# Antibody Fv design against a DUF1659 domain-containing protein

The target was a DUF1659 domain-containing protein from Negativicutes, possibly a single domain of the full protein. The site was a largely helical surface bordered by loops and short stretches of strand.

Target sequence: MKNFYSEINKVTLTFSDIATNKDGMEYIKIYFERPSKNGFDFLESTLPSLNLKSSFGFNQEELQKLLHYASINSFLIWEIARENEQAVK

Starting Fv: VH: EVQLVESGGGLVQPGGSLRLSCAASGFTFSDHDMNWVRQAPGKGLEWVGEIYDEFLGYTTHYAESVKGRFTISRDDSKNSLYLQMNSLKTEDTAVYYCARLDLDFSKNNRLIRSLDPWGQGTTVTVSS VL: DIVMTQTPLSLSVTPGQPASISCKSSQSLLEFGLWLFLNWVLQKPGQSPQRLIYEISNRFSGVPDRFSGSGSGTDFTLKISRVEAEDVGVYYCMQNQNRITFGQGTKLEIK

Structure prediction before any mutation:
């Protein structure tokens, strides 16, 4: 499930519900998307790691700035994800 | 020569206001996120806040200690960063540095973040 | 926010001897292998801060190889194998996993 976080200059940040890997460590998938002539530019990463999972259309400087933005906003993204998890239960 | 120069520091009474400036040269200022960091006398470094470039809509973030009292802005046409400080407290006494956010990828595509360069600082004294 | 705690807060070292500075974070900085957002910054007397080490152990360009970093999780260490007069100043650990926070600083002096 994708949850909306922000949209700045047509770049939309969404995030998944909290998931747990096989080692019991929690993570959140994050998605940046921007409309383009050929569909969408995108960047897929995770919190807290900020690993670049996949991308298309964003140049290297843009990728760096988006990952930094995600890092700075990670505390609030986690808070929202926790609240959503509690509301479902 | 990449350079940041702060100005506008001075002596101000508690509850007063002051506006700091940071003049940038030697790089494309408009392409970089910018930060303010302060250092109280005899104390360590404290991050104050950040302003993004136009790509992320000049969005700002602040340390809790200054939120609601300080405002970061920029004028890319003048290569200038600003810090508006209102409702000043004695705890705000510090040297204020501007610093450029430097972003890179490592060879493993890991985000590298650092502050480089730093300005030389401007001193703000909040005292009765 | 992630709190960074340094020890010692002051260190006096004979030239040529090693120095070691500890930094502890309030939350783990280790994530899925080697993604680590722990940096070291040096402020020499009368100067602005300058970057030293990124990702725990990697020196920025121009940093002498006598500086080394190590650690994982919440515990990190900066070592100077052989202290020189130019190494005096205040050393800060810094995390940038989220909003930037600094340790309190460790003042290195020559005795």
């Amino acid at each position: 499930m994708k949850n909306f976080y922000s949209e700045i200059n047509k770049v939309t940040l969404t995030f998944s519900d909290i998931a747990t890997n096989k080692d019991g460590m929690e993570y959140i998938k994050i998605y940046f998307e921007r409309p383009s002539k050929n569909g969408f530019d995108f960047l897929e990463s995770t919190l807290p790691s900020l690993n670049l999972k996949s991308s298309f259309g964003f140049n290297q400087e843009e990728l760096q700035k988006l990952l930094h933005y995600a890092s700075i906003n990670s505390f609030l993204i986690w808070e929202i994800a926790r609240e959503n998890e509690q509301a479902v239960k | 020569e990449v350079q940041l120069v702060e100005s506008g520091g001075g002596l101000v009474q508690p509850g007063g206001s002051l506006r700091l400036s940071c003049a940038a040269s030697g790089f494309t200022f408009s392409d970089h996120d910018m930060n303010w960091v302060r250092q109280a006398p005899g104390k360590g470094l404290e991050w104050v806040g950040e302003i993004y470039d136009e790509f992320l809509g000049y969005t700002t973030h602040y340390a809790e200690s200054v939120k609601g009292r300080f405002t970061i802005s920029r004028d890319d046409s003048k290569n200038s960063l600003y810090l508006q400080m209102n409702s000043l407290k004695t705890e705000d006494t510090a040297v204020y540095y501007c610093a450029r956010l430097d972003l890179d990828f490592s060879k493993n595509n890991r985000l590298i973040r650092s502050l480089d360069p730093w300005g030389q600082g401007t001193t703000v004294t909040v005292s009765s | 926010d992630i709190v960074m705690t340094q020890t010692p807060l002051s260190l006096s070292v004979t030239p040529g001897q090693p120095a070691s500075i500890s930094c502890k974070s309030s939350q783990s900085l280790l994530e899925f292998g080697l993604w680590l957002f722990l940096n070291w910054v040096l402020q020499k007397p009368g100067q602005s801060p300058q970057r030293l080490i990124y990702e725990i152990s990697n020196r920025f360009s121009g940093v002498p190889d006598r500086f080394s970093g190590s650690g994982s999780g919440t515990d990190f260490t900066l070592k100077i194998s052989r202290v020189e007069a130019e190494d005096v100043g205040v050393y800060y650990c810094m995390q940038n996993q989220n909003r930037i926070t600094f340790g309190q600083g460790t003042k290195l002096e020559i005795k």

Binder residues carry the prefix H: (heavy chain) or L: (light chain), and target residues have none. Numbering is sequential along each chain, with no antibody scheme applied. All structures and outcomes were computed predictions, with no affinity measurements behind them.

In the starting model, CDR-H2 and CDR-H3 covered the helical stretch from Gln60 to Ile72, while CDR-L1 lay on the loop from Pro48 to Leu50. Each step mutated the parent, the best design up to that point, and was compared with it.

## Aromatic side chains on the helix and nearby loop

Step 1 made H:F105H, and the modelled interface deteriorated sharply. In the parent, H:Phe105 of CDR-H3 lay against Gln60, Leu63, Gln64 and Leu67. The smaller, more polar histidine probably suited this leucine patch poorly, although the variant could not be placed reliably enough to read its contacts. Phenylalanine was kept.

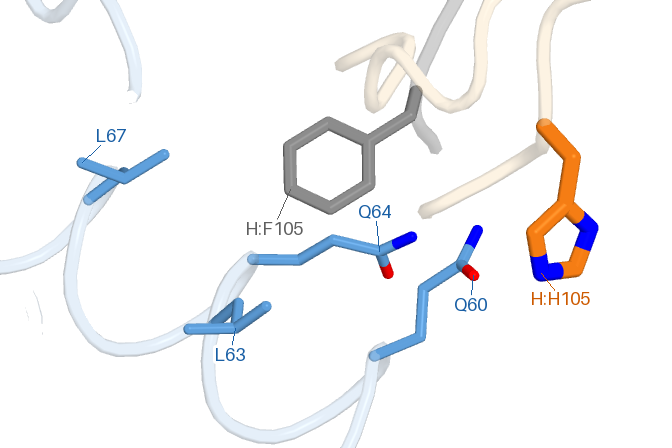
H:F105H laid onto the parent's pose beside Gln60, Leu63, Gln64 and Leu67, with the old side chain gray, the new one orange and target residues blue. Here and below, any dashes link polar atoms that lie close in one sampled model; the text counts only contacts that most of the models share.

In step 2, H:F55Y in CDR-H2 left the modelled interface about level and was not kept. Phenylalanine had touched Glu62, Lys65 and Leu66, with a backbone hydrogen bond to Asn9. Tyrosine met Ile8 and Leu66 in a shifted pose, where H:Asp31 formed a salt bridge with Lys65. Either ring apparently covered Leu66 adequately.

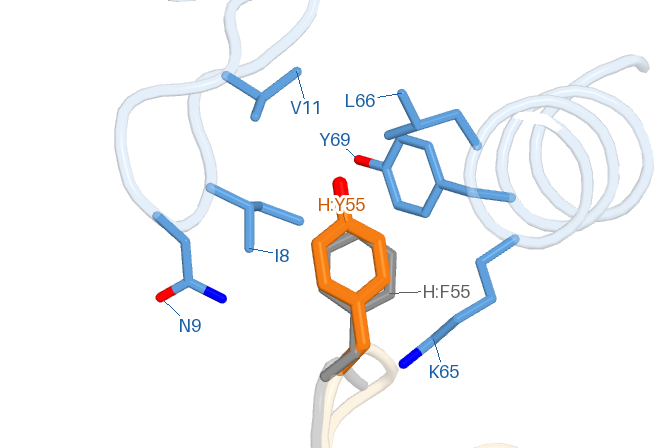
H:F55Y near Ile8, Asn9, Lys65 and Leu66, with the parent laid onto the new pose.

L:F37H, in CDR-L1, made little difference in step 3. Histidine only grazed Leu50, where phenylalanine had rested, which suggested that this contact contributed little. The starting design remained the parent.

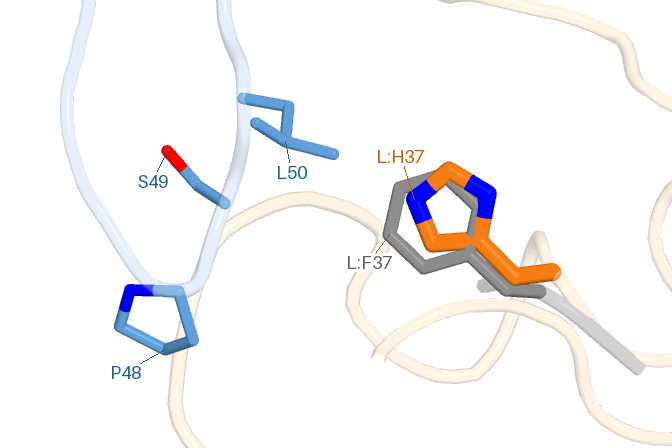
L:F37H beside Pro48, Ser49 and Leu50.

## The CDR-L1 edge and the surface around His68

Step 4 introduced L:L29R in CDR-L1, and the modelled interface improved. Leucine had made no consistent target contact, and arginine sat near the like-charged Arg82, so the local contacts did not explain the gain. The pose also moved: H:Asp33 replaced H:Glu50 as a hydrogen-bond partner of His68, and H:Tyr52 went from Tyr69 to Ile72. This variant became the parent.

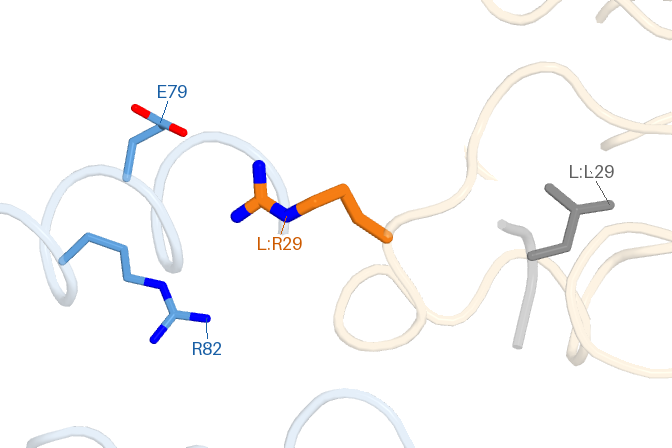
L:L29R near Glu79 and Arg82, with the earlier binder laid onto the new pose.

Combining H:Y52F, L:L30F and L:N96Y in step 5 improved the modelled interface. Without its hydroxyl, the ring at H:52 left Ile72 for His68 and Tyr69, plausible partners for an aromatic side chain. L:Phe30 rested on Pro48, whereas leucine had touched Met25. In CDR-L3, L:Tyr96 made a backbone hydrogen bond to Ser71, where asparagine had lacked a steady contact. H:Glu50 also regained His68 from H:Asp33. No single mutation could be credited, and all three passed into the new parent.

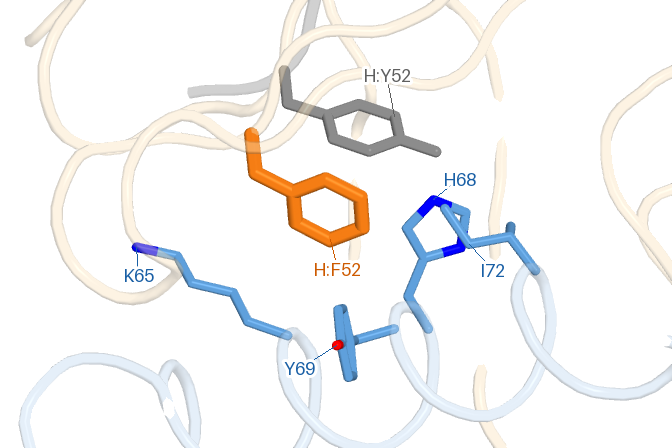
H:Y52F among Lys65, His68, Tyr69 and Ile72.

## The CDR3 loops, from Gln64 to Phe75

After H:D104G in step 6, the modelled interface was essentially unchanged. Both aspartate and glycine only brushed Gln64, so this CDR-H3 side chain seemed dispensable. The mutation was not carried forward.

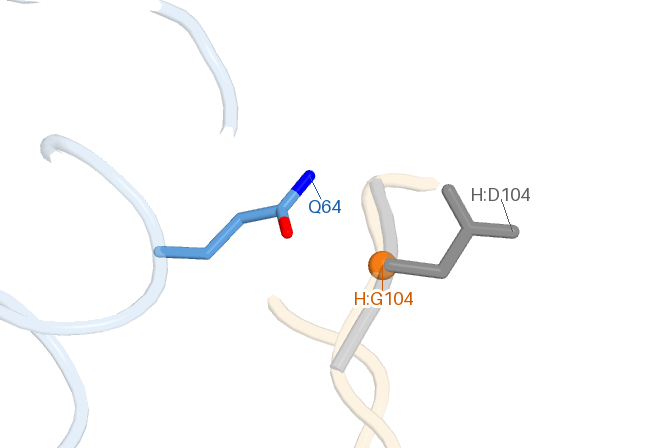
H:D104G next to Gln64.

Step 7 combined L:G33M, L:Q97L and L:N98S and came out level with the parent, which was retained. Methionine reached Pro48 from a previously idle CDR-L1 position. L:Leu97 gave up hydrogen bonds to Pro48 and Ser74 but leaned on Phe75. L:Ser98 stayed against Phe75 and bonded to the Ile72 backbone instead of Ser74 and Phe75. Added nonpolar contact may have offset the lost polar bonds.

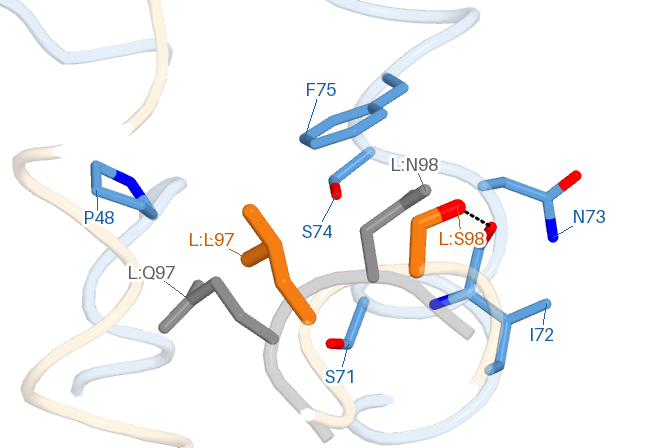
L:N98S and L:Q97L with Pro48 and the stretch from Ser71 to Phe75.

H:D104G, L:G33M and L:R99L together had no clear effect in step 8. L:Leu99 settled against Ile72, which arginine had hardly reached, while H:Gly104 remained marginal at Gln64. This time methionine found no stable partner. The extra hydrophobic contact brought no net benefit, and none of the mutations was kept.

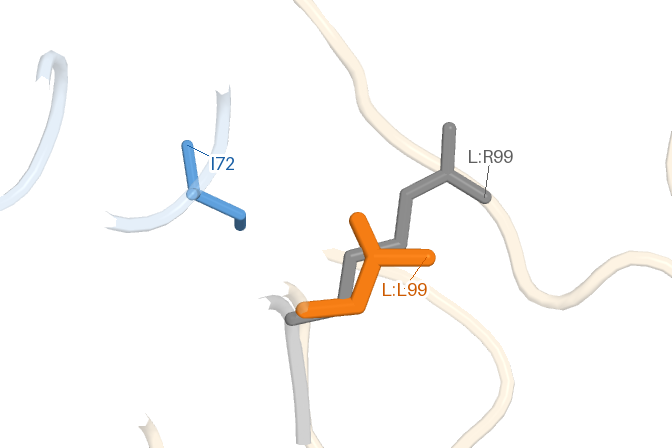
L:R99L beside Ile72.

Step 9 tested L:N98S alone, and the modelled interface held steady. Asparagine had hydrogen-bonded to Ser74 and the Phe75 backbone and lain against Phe75, whereas serine merely skimmed Ser71, Ile72 and Ser74. Those bonds may have been worth little more than bonds to water. The parent stayed.

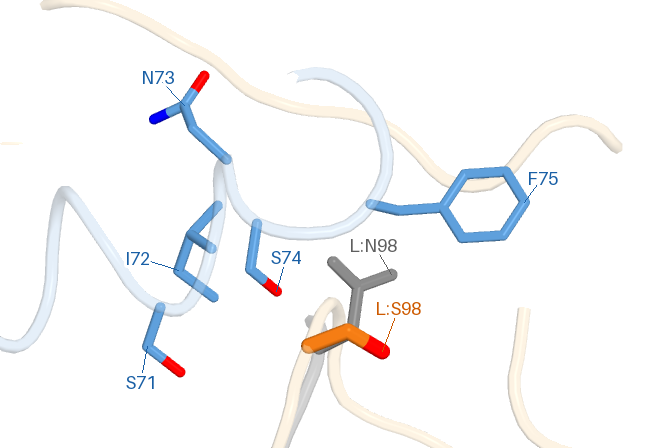
L:N98S facing Ser71, Ile72, Asn73, Ser74 and Phe75.

In step 10, H:L101V, L:G33M and L:Q97L produced no appreciable change and were set aside. The shorter valine in CDR-H3 nearly lost touch with His68, while L:Tyr96 came into contact with that histidine, perhaps compensating. Methionine covered Pro48 and Ser49, and L:Leu97 kept only the backbone bond to Ser71.

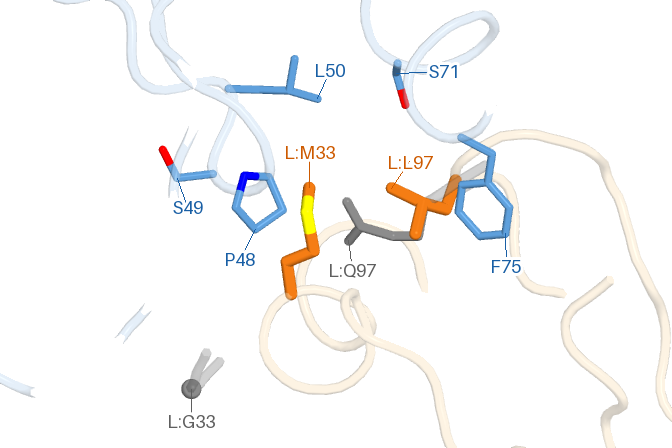
L:Q97L and L:G33M near Pro48, Ser49, Ser71 and Phe75.

## The heavy-chain footprint and light-chain rim

With H:E50L, H:E54I and H:L111S in step 11, the modelled interface deteriorated greatly. H:Leu111 of CDR-H3 had spanned Gln64, Leu67 and His68, but serine reached only Gln64, to which it hydrogen-bonded. H:Leu50 touched Ile72 and could not replace the glutamate's bond to His68, while H:Ile54 preserved the backbone bond to Asn9. Reduced coverage of Leu67 and His68 was a plausible cause, though the mutations were not separated. All were dropped.

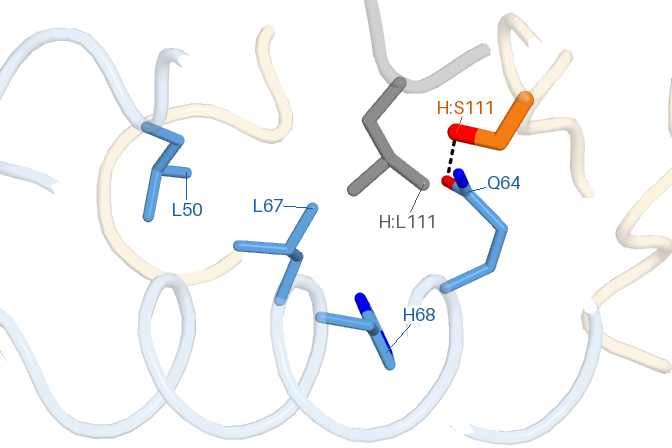
H:L111S with Leu50, Gln64, Leu67 and His68.

Step 12, comprising L:F30L, L:W35G and L:Q97L, roughly matched the parent and did not replace it. Both new leucines lay on Phe75 and gave up the earlier contacts with Pro48, and glycine lost the tryptophan's contact with Ser49. Tolerance of so large a truncation suggested that this rim bore little of the load.

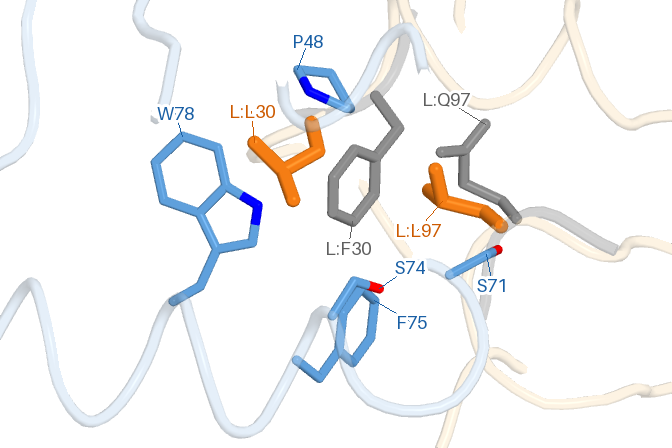
L:Q97L and L:F30L near Pro48, Ser71, Phe75 and Trp78.

H:E50I, H:L56E and L:N98Y caused a large deterioration of the modelled interface in step 13 and were discarded. Isoleucine lost the hydrogen bond and most of the contact with His68. H:Glu56 kept the leucine's contact with Tyr69 but not with Lys65, despite its complementary charge. L:Tyr98 stayed on Phe75 without the asparagine's hydrogen bonds. Since step 9 had lost those bonds harmlessly, the heavy-chain mutations seemed likelier causes, although the tyrosine's bulk could not be excluded.

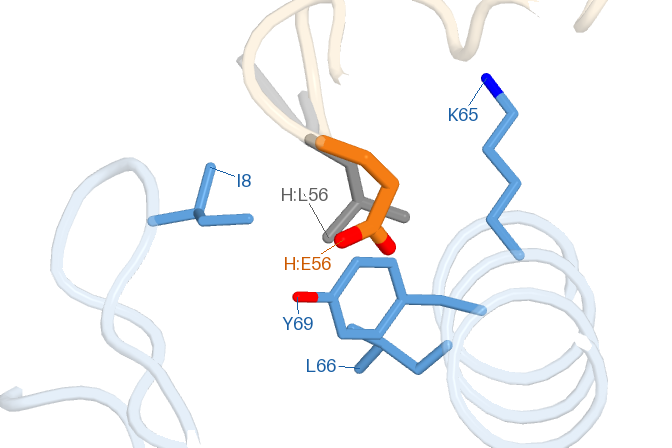
H:L56E among Ile8, Lys65, Leu66 and Tyr69.

Step 14 brought in H:G57Q, L:F30W and L:F32Y, and the modelled interface stayed much the same. Glutamine in CDR-H2 lay against Ile8 and Asn9, which glycine had scarcely met. Tryptophan extended the Pro48 contact to Met25 and Glu26, and the ring at L:32 moved from Met25 to Phe75. Backbone bonds from H:Glu54 and L:Gln97 were lost, possibly cancelling the wider coverage. The parent was retained.

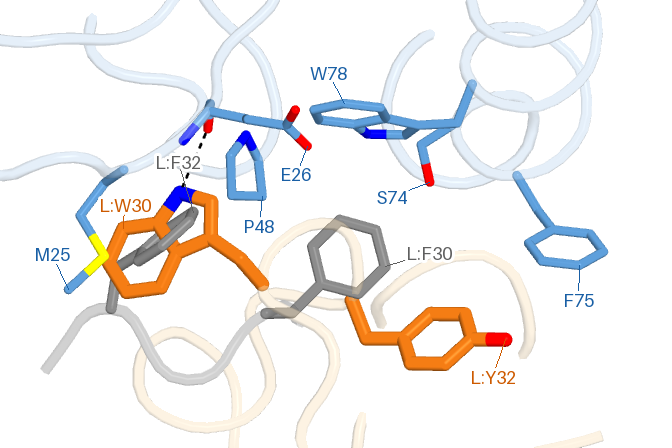
L:F30W and L:F32Y near Met25, Glu26, Pro48 and Phe75.

The mutations of step 15, H:D33N, H:L56Q and L:F30P, were about neutral and were not adopted. Asparagine in CDR-H1 was as peripheral to His68 as aspartate had been, and proline touched Met25 instead of Pro48. Glutamine preserved both of the leucine's contacts, Lys65 and Tyr69, suggesting that an uncharged polar side chain could serve at H:56.

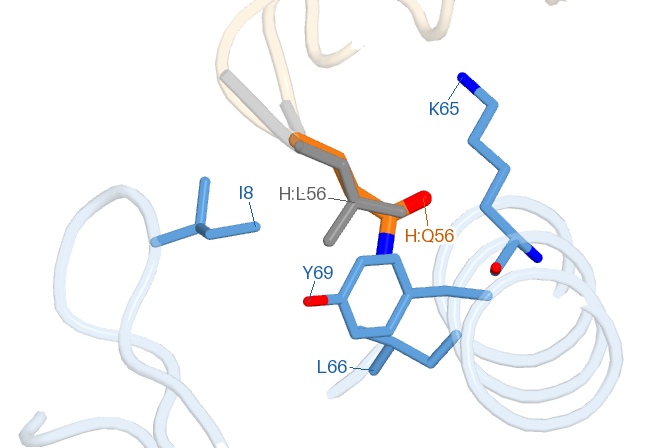
H:L56Q among Ile8, Lys65, Leu66 and Tyr69.

## Contacts around Lys65 and Ser71

Step 16 made H:D53E, H:F55D and L:R99Q, and the modelled interface deteriorated severely. H:Glu53 maintained the salt bridge to Lys65, and L:Gln99 lost only a faint contact with Ile72. H:Asp55 added a salt bridge to Lys65 but gave up the ring's packing against Glu62, Lys65 and Leu66. Elsewhere, H:Glu50 left His68 and H:His61 left Ile72. Extra charge pairing apparently could not make up for lost packing, and the set was rejected.

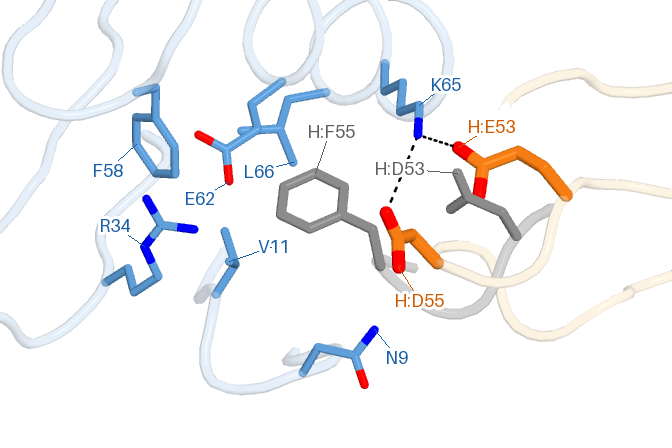
H:F55D and H:D53E near Asn9, Glu62, Lys65 and Leu66.

Under H:D53Q, H:E54A and L:F30K in step 17, the modelled interface deteriorated. Glutamine reduced the Lys65 salt bridge to a neutral hydrogen bond, alanine lost the backbone bond to Asn9, and lysine lay on Met25 instead of Pro48. H:Asp31 picked up a salt bridge to Lys65, and H:Asp33 replaced H:Glu50 at His68. Looser anchoring of CDR-H2 was one possible explanation, and the parent stayed.

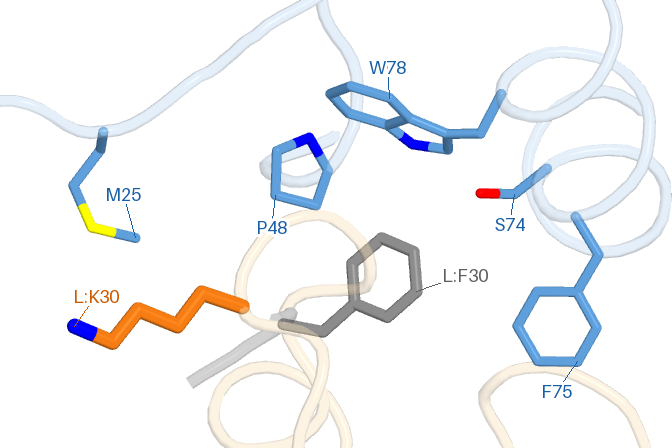
L:F30K with Met25, Pro48, Phe75 and Trp78.

Step 18 tried L:Q97L alone, with no real change in the modelled interface. Leucine retained the backbone bond to Ser71 and lost the bonds to Pro48 and Ser74, which therefore seemed expendable. The mutation was not kept.

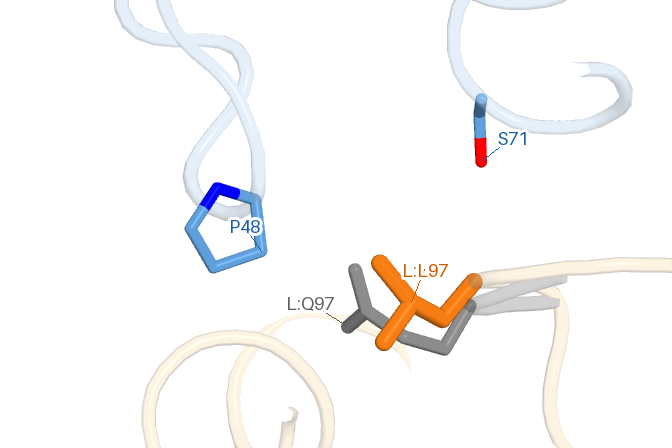
L:Q97L beside Pro48 and Ser71.

## The whole interface

The best design came from step 5 and carried H:Y52F, L:L29R, L:L30F and L:N96Y. Its interface was modelled with confidence and was greatly improved over the start.

Final Fv: VH: EVQLVESGGGLVQPGGSLRLSCAASGFTFSDHDMNWVRQAPGKGLEWVGEIFDEFLGYTTHYAESVKGRFTISRDDSKNSLYLQMNSLKTEDTAVYYCARLDLDFSKNNRLIRSLDPWGQGTTVTVSS VL: DIVMTQTPLSLSVTPGQPASISCKSSQSRFEFGLWLFLNWVLQKPGQSPQRLIYEISNRFSGVPDRFSGSGSGTDFTLKISRVEAEDVGVYYCMQYQNRITFGQGTKLEIK

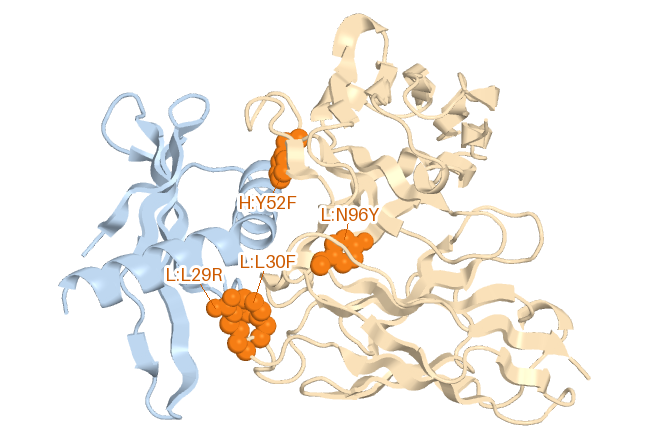
The final complex, with the target pale blue, the binder pale orange and side chains that differ from the start shown as orange spheres.

The predictions favored a binder whose heavy chain covered the helix from Gln60 to Tyr69 with aromatic and aliphatic side chains. The clearest case was H:Phe105 over Leu63 and Leu67. Evidence mostly from combined mutations also supported an aromatic ring at H:55 on Leu66, leucine at H:111 across Leu67 and His68, and an uncharged side chain at H:56 spanning Lys65 and Tyr69. With the same caveat, it supported glutamate at H:50 near His68 and an acidic residue at H:53 for Lys65.

The models also preferred L:Arg29, for unclear reasons, and H:Phe52, L:Phe30 and L:Tyr96 as a group. The light-chain rim around Pro48 and Phe75 accepted varied side chains, but further packing there gave no net gain. The changes to avoid, according to these predictions, were those that stripped hydrophobic cover from the helix by putting in small polar or charged residues, even when they added a hydrogen bond or salt bridge.